Side-chain changes in a nanobody against a Verrucomicrobiota acylphosphatase

The surface that this nanobody covered on a Verrucomicrobiota acylphosphatase took in one face of a helix, a strand near the C terminus, a glycine-rich loop and the tip of another helix. All structures and outcomes described here were computational predictions about that interface, with nothing measured. Residues are numbered sequentially along each chain, without an antibody numbering scheme.

Target sequence: MRSRILYYGRVQGVGFRWNVAEIVKNFQLTGLVQNLPNGSVEVVLEGTDAEIKKASVAIDRKMKRYWTNREMESRNGEAHFSDFSIERRNR

Starting nanobody: QVQLQESGGGLVQAGGSLRLSCAASGRTENIEEMGWFRQAPGTEREFVAAIDTSGGSRYYADSVKGRFTISIDKAKNTVYLQMNSLKPEDTAVYYCAAIGKNPGGRNLVYWGQGTQVTVSS

The predicted pose of the binder on its target:
Amino acid sequence: MRSRILYYGRVQGVGFRWNVAEIVKNFQLTGLVQNLPNGSVEVVLEGTDAEIKKASVAIDRKMKRYWTNREMESRNGEAHFSDFSIERRNR
Amino acid sequence: QVQLQESGGGLVQAGGSLRLSCAASGRTENIEEMGWFRQAPGTEREFVAAIDTSGGSRYYADSVKGRFTISIDKAKNTVYLQMNSLKPEDTAVYYCAAIGKNPGGRNLVYWGQGTQVTVSS
Repeated sequence: MRSRILYYGRVQGVGFRWNVAEIVKNFQLTGLVQNLPNGSVEVVLEGTDAEIKKASVAIDRKMKRYWTNREMESRNGEAHFSDFSIERRNR
Repeated sequence: QVQLQESGGGLVQAGGSLRLSCAASGRTENIEEMGWFRQAPGTEREFVAAIDTSGGSRYYADSVKGRFTISIDKAKNTVYLQMNSLKPEDTAVYYCAAIGKNPGGRNLVYWGQGTQVTVSS
């Protein structure tokens, strides 16, 4: 399972990427977090449904003062990520 | 493998100033941003300021805009936080942080040990 989450609001320049990376360390997930040119933050989480759901809830709660809207898309498919970018580690 | 060493914390009267420093060492060539977070007792760690090491863009939390200035000496891989017009609510442990770009390698978040800033009223 791979989920792509777009966070909108006052989400860039507030430590969003750093907080996501710290949260994701607690889960068995790969993917990335990055700032997009349109002012949003993209979070991609790859792993089990259960781990993705737990991590996304933790991110939503930690950053609740900054985001006002989010969009989420999920798909099954081949693994694309070997680590999580911000704190990616080889397996 | 980046190490961060903070300095400059201390006790200061309200309205006063402090300057924090954070020196990065190790594999510093991939550091994209450096910044400061703070944590007061009983609170979550909060963003204070960050600077883009390549372009000089600076970001500030609303609570410190106009009072704090972040700067960088790229030759020394050292970031500074000039804190002016300090208030008791600025009392916290201040942590230096660094993050690298992901151009096909790892992006890592590195944290310093923290330096205490105490602002008395």

At the start, the binder's F37, A50, I99 and V109 gathered around target W18, while I99, N107 and V109 lay against target I86. Binder E33, E44 and D62 formed salt bridges with target R17, K62 and R10, respectively. Each round altered the baseline, meaning the best design up to that point.

Round 1 combined G35A in CDR1 with G105K in CDR3. G35 had grazed target W18, and G105 had no consistent partner. Predicted binding was essentially unchanged, and neither change was kept. The new methyl group rested on W18 and the lysine found nothing to hold, while binder W111 stopped packing against target E22. The gain and loss may have cancelled.

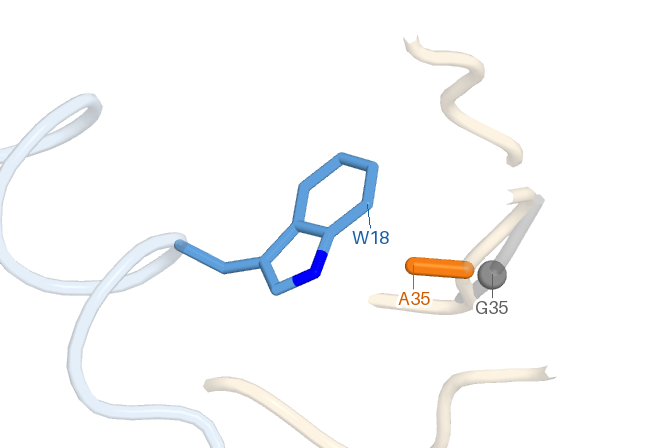
G35A beside target W18, with the old binder laid onto the new pose, the old side chain in gray, the new one in orange and the target in blue. The close-ups each come from a single predicted structure, whose polar contacts are dashed; the text goes by what most predictions agree on, which may be fewer bonds.

Round 2 tried M34L at a CDR1 position with no regular target contact. It came out level in the prediction and was set aside. Leucine only brushed target W18, and binder R106 gained a hydrogen bond to target S85. Exchanging similar hydrophobic residues here apparently mattered little.

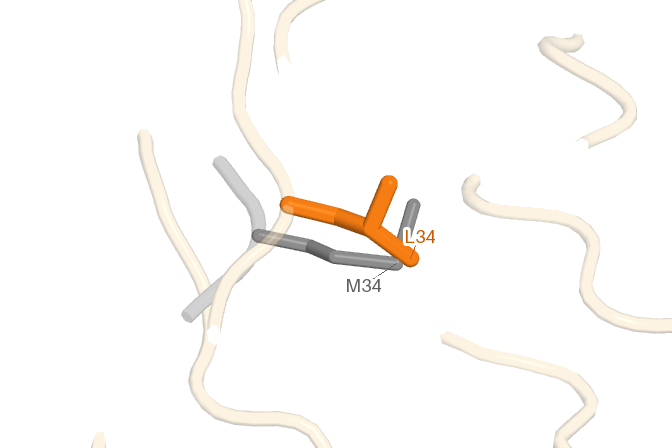
M34L, with no target residue near enough to be drawn.

Round 3 made V109I in CDR3, where valine lay against target W18 and I86. The change was predicted to improve binding and entered the baseline. Isoleucine kept the same partners, so its extra carbon may have filled the hydrophobic space between them a little more fully.

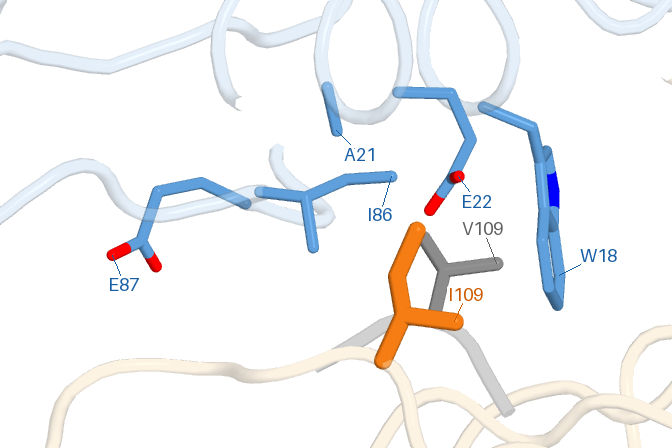
V109I among target W18, A21, E22, I86 and E87.

Round 4 tested L108W in CDR3, replacing a leucine that just reached target I86. The variant underperformed in silico and was dropped. Tryptophan made no lasting contact, so it probably added hydrophobic bulk with nowhere to bury it.

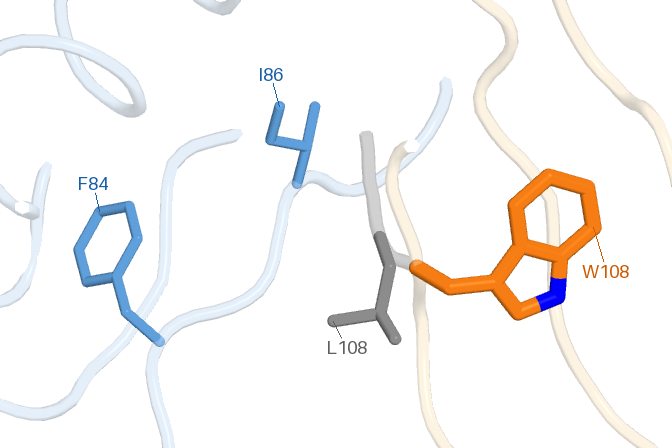
L108W near target F84 and I86.

Round 5 paired E32Y in CDR1 with D52E in CDR2. E32 had skimmed target R88, and D52 formed a salt bridge with it. Predicted binding was weaker, and the baseline stood. Tyrosine packed against R88 and glutamate kept the bridge, while binder E33 moved its packing from R88 to target W18. Losing an acid near this basic tail may have hurt, but the two changes could not be separated.

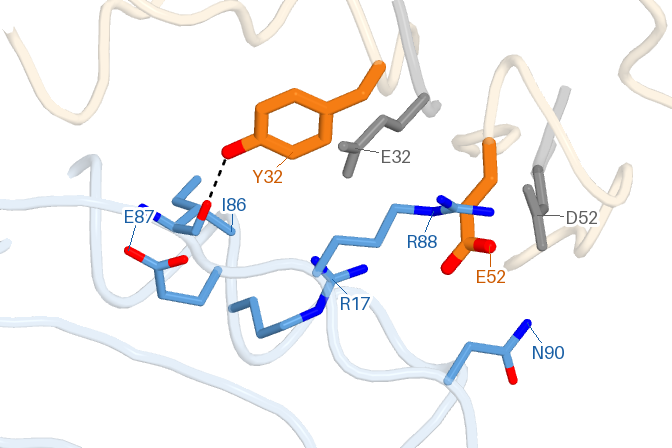
E32Y and D52E near target R17, E87, R88 and N90.

Round 6 tried L108Q, again replacing the leucine at the fringe of target I86. By the model, this design was more likely to bind, and it became the baseline. Glutamine touched I86 just as lightly, so the contacts did not explain the gain. Together with the tryptophan result, it suggested a largely exposed position suited to a polar residue.

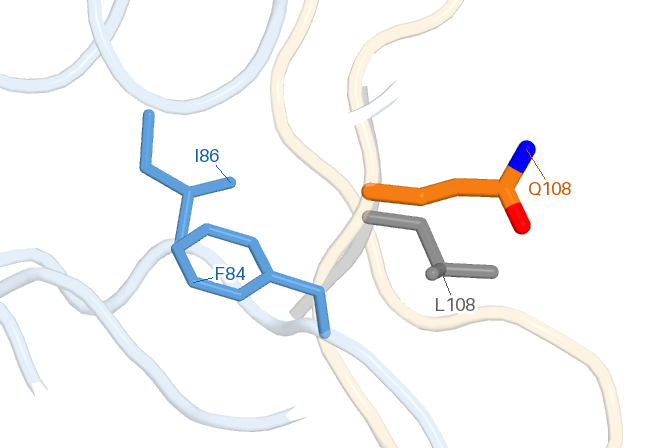
L108Q near target F84 and I86.

Round 7 combined D52E in CDR2 with A97Q, I99W and R106N in CDR3. D52 and R106 had formed salt bridges with target R88 and D83, respectively, while A97 and I99 lay on target W18 and I99 also met I86. The variant came out far behind in the prediction and was discarded. It could not be placed reliably on the target. Crowding around W18 and loss of the charge facing D83 were both plausible causes.

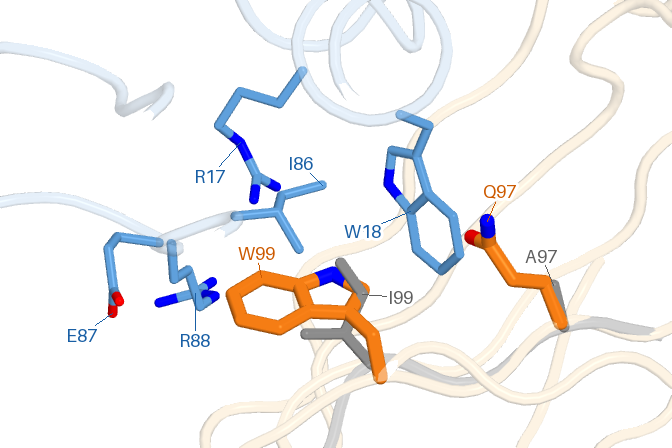
I99W and A97Q laid onto the earlier design's pose, with target R17, W18, I86 and R88.

Round 8 made I99V and I109V, shortening two isoleucines that both packed against target W18 and I86. The pair was predicted to impair binding and was not kept. The valines retained those partners, but binder Y59 lost its hydrogen bonds to target R17 and W18, and binder D62 lost a salt bridge to target R65. Trimming both side chains may have loosened the central packing.

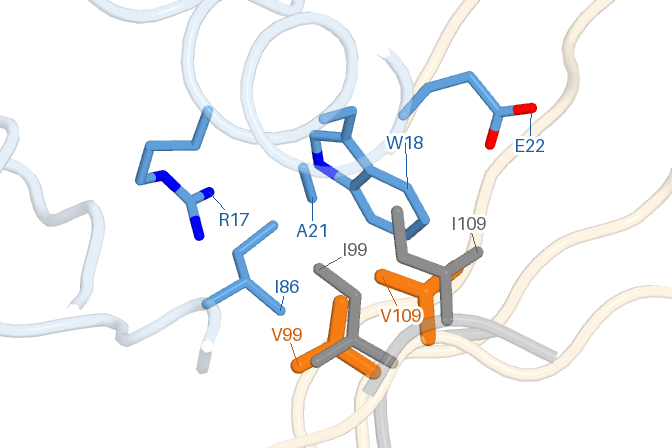
I99V and I109V with target R17, W18, A21, E22 and I86.

Round 9 brought together E32L, D52Q, A97K and R106K. E32 had been marginally in contact with target R88, D52 had bridged to it, A97 had sat on target W18, and R106 had paired with target D83. By the model, the variant was much less likely to bind, and the baseline remained. No dependable pose emerged. Removing acids near R88 or forcing a long, charged lysine against W18 could each have been responsible.

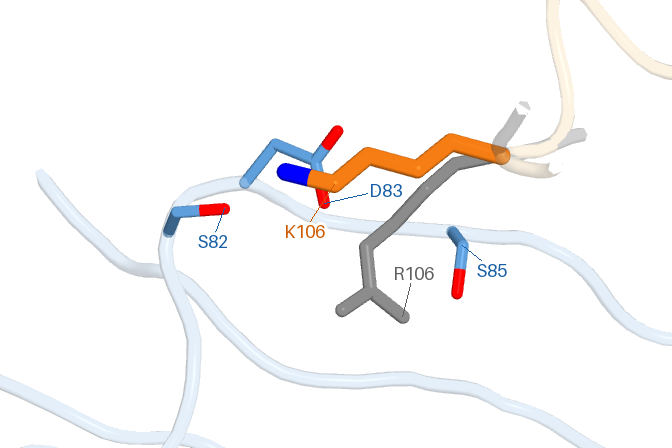
R106K laid onto the earlier design's pose, with target S82, D83 and S85.

Round 10 paired I99Y with N107F in CDR3. I99 had packed on target W18 and I86, while N107 lay against I86 and hydrogen-bonded to its backbone and to target E87. Predicted binding was much weaker, and both changes were dropped. The pose was too uncertain to read contacts from, but there may have been too little room for aromatic rings along the strand.

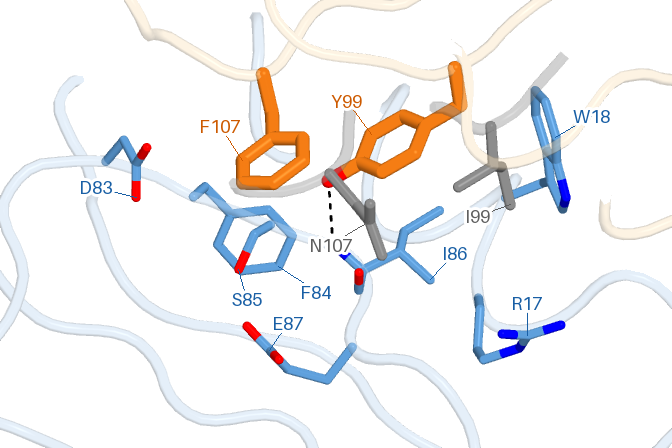
I99Y and N107F with target W18, S85, I86 and E87.

Round 11 tested G35Y, at the glycine lying just within reach of target W18. It underperformed badly in silico and was abandoned. No trustworthy pose was found. Since alanine had been tolerated, the space probably admitted a methyl group but not a ring.

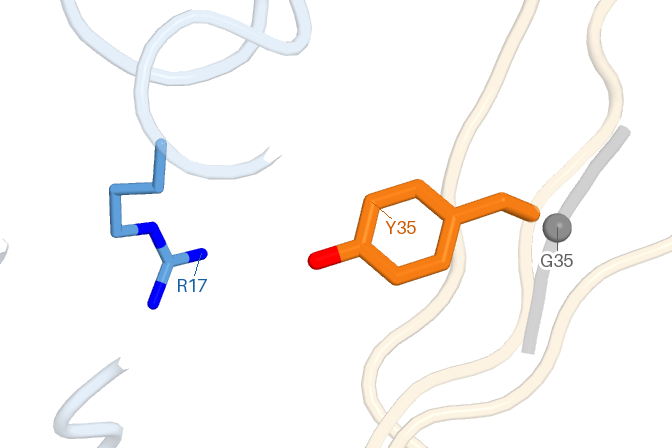
G35Y near target R17.

Round 12 combined E33M in CDR1 with N107T. E33 had formed a salt bridge with target R17 and packed against W18 and R88, while N107 held target I86 and E87. The pair was predicted to impair binding severely and was not carried forward. Its placement was again uncertain. Methionine removed the charge facing R17, and threonine put a branch next to the backbone that paired with the strand, so either might have done the damage.

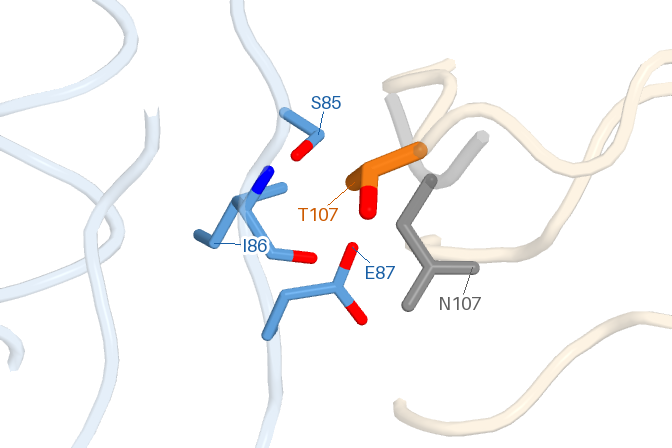
N107T laid onto the earlier design's pose, with target S85, I86 and E87.

Round 13 tried Y59Q in CDR2, where tyrosine rested on target G13 and hydrogen-bonded to R17 and W18. Predicted binding stayed about the same, and the baseline kept tyrosine. Glutamine retained only the G13 packing. Binder E33 and F47 gained contacts with W18, and binder Y60 made a backbone hydrogen bond to G13, while N107 and W111 lost hydrogen bonds to target I86 and E22. The interface seemed able to rearrange and compensate.

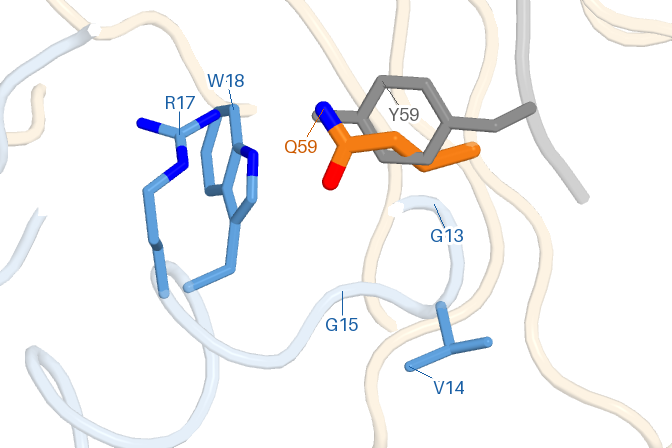
Y59Q with target G13, V14, G15, R17 and W18.

Round 14 paired M34V with N107G. M34 had only grazed target W18, whereas N107 engaged target I86 and E87 through both backbone and side chain. The design came out ahead in the prediction and became the baseline. Valine remained marginal, and glycine hydrogen-bonded to I86 and E87 through its backbone alone. Binder A50 lost its packing on W18, and Y59 its hydrogen bonds. Glycine may have let the loop settle against the strand, although M34V could have contributed.

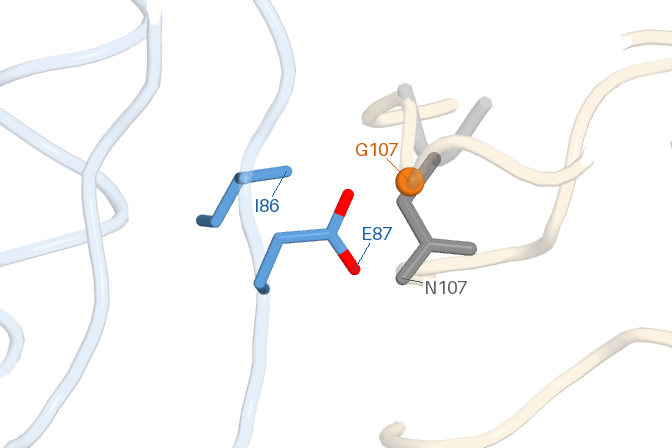
N107G beside target I86 and E87.

Round 15 made G100A and G104R at CDR3 glycines that had no stable target contacts. The pair outperformed the baseline in silico and was adopted. Alanine found no partner, but arginine hydrogen-bonded to target S82 and formed a salt bridge with D83. Binder R106 gained hydrogen bonds to target S85 and the backbone of target G31, while E33 lost its packing on R88. The new charge pair, a stiffer loop or both could have helped.

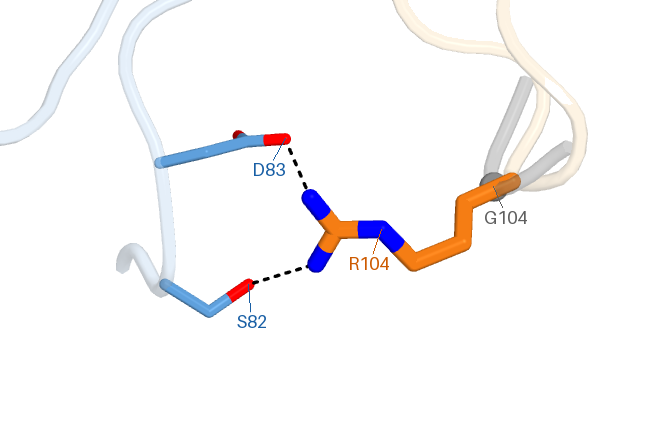
G104R with target S82 and D83.

Round 16 tested G107L, replacing the glycine whose backbone bonded to target I86 and E87. Predicted binding was far weaker, so glycine stayed. Leucine packed against both residues and kept the backbone bond to I86, but lost the one to E87. Binder A50 and Y59 regained their earlier contacts, to no avail. Bulk here probably strained the fit to the strand, consistent with the phenylalanine and threonine variants.

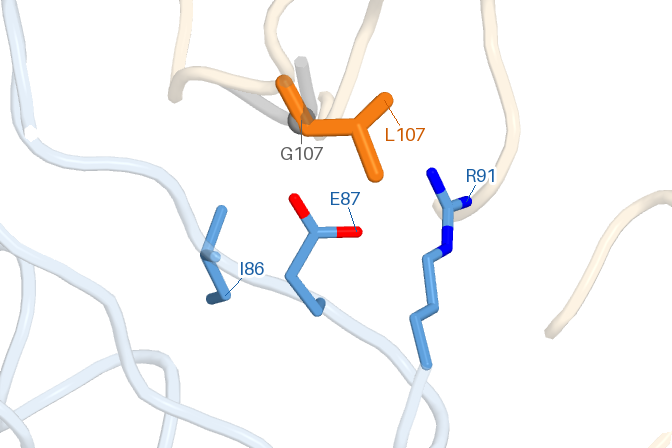
G107L with target I86, E87 and R91.

Round 17 combined Y59V with I109Y. Y59 had rested on target G13, and I109 on target W18 and I86. By the model, binding became much less likely, and neither change was kept. Valine still met G13, but the new tyrosine left I86 and lay along the helix at target W18, A21 and E22. Binder A97 lost W18, while D52 gained packing on target R88. The ring may have been too large for the space, though Y59V was not tested alone.

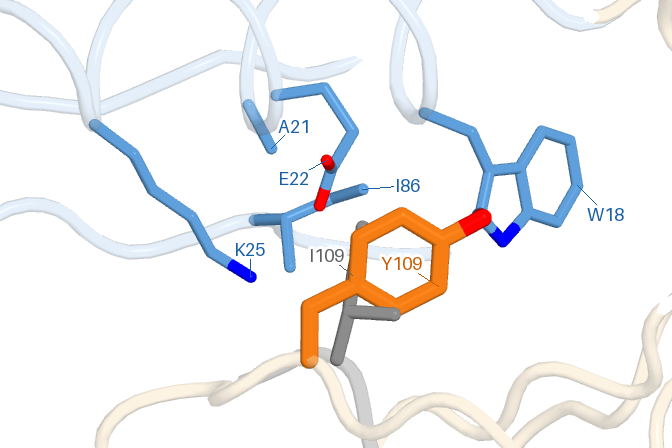
I109Y with target W18, A21, E22, K25 and I86.

Round 18 made G55D in CDR2 and K101L, R104K and I109V in CDR3. G55 had no regular partner, K101 skimmed target E87, R104 held target S82 and D83, and I109 packed on W18 and I86. The set was predicted to improve binding and became the baseline. Leucine packed against target R91, with which binder E32 formed a new salt bridge. D55 and K104 had no steady contacts, and V109 kept only W18. Binder R106 and G107 lost their hydrogen bonds to target G31 and E87. Replacing a lysine near the basic tail may have outweighed these losses, but no change was isolated.

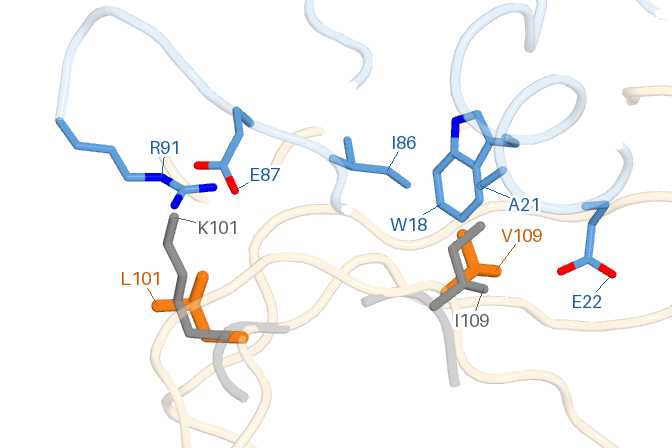
I109V and K101L with target W18, I86, E87 and R91.

That design was the best overall. It carried M34V, G55D, G100A, K101L, G104K, N107G and L108Q, with position 109 back at valine. Its predicted binding was far stronger than the starting nanobody's, and its interface was modelled with confidence.

Final nanobody: QVQLQESGGGLVQAGGSLRLSCAASGRTENIEEVGWFRQAPGTEREFVAAIDTSDGSRYYADSVKGRFTISIDKAKNTVYLQMNSLKPEDTAVYYCAAIALNPKGRGQVYWGQGTQVTVSS

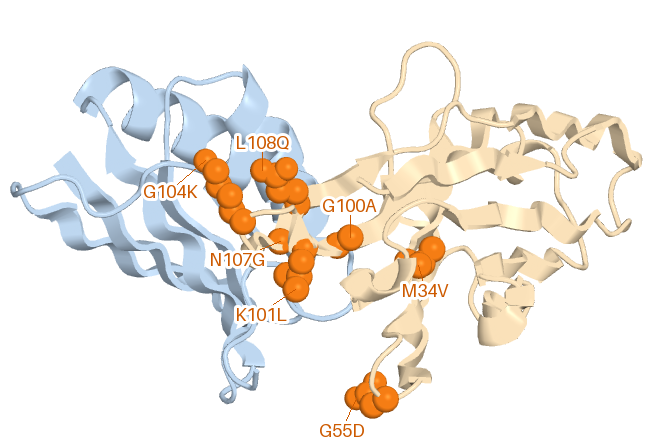
The final complex, with the target in pale blue, the binder in pale orange and side chains that differ from the start as orange spheres.

On this target, the predictions favored a close hydrophobic fit around W18, supplied by binder F37, A97, I99 and valine or isoleucine at 109, with I99 also reaching target I86. They favored glycine at binder 107, its backbone bonded to I86, and polar glutamine at 108. The best design covered the target's glycine-rich loop with F47 and Y59, met target E22 with W111, and laid L101 against target R91.

Around that core, the favored designs matched the target's charges. Binder E33 faced R17, D52 faced R88, E32 faced R91, D62 faced R10, E44 faced K62, and R106 faced D83, although none of these pairs was tested alone. The predictions argued most directly against tyrosine at binder 35, leucine at 107 and tryptophan at 108. On the weaker evidence of combined changes, they also disfavored long side chains at 97, aromatic rings at 99, 107 or 109, and removal of the acids facing the target's arginines.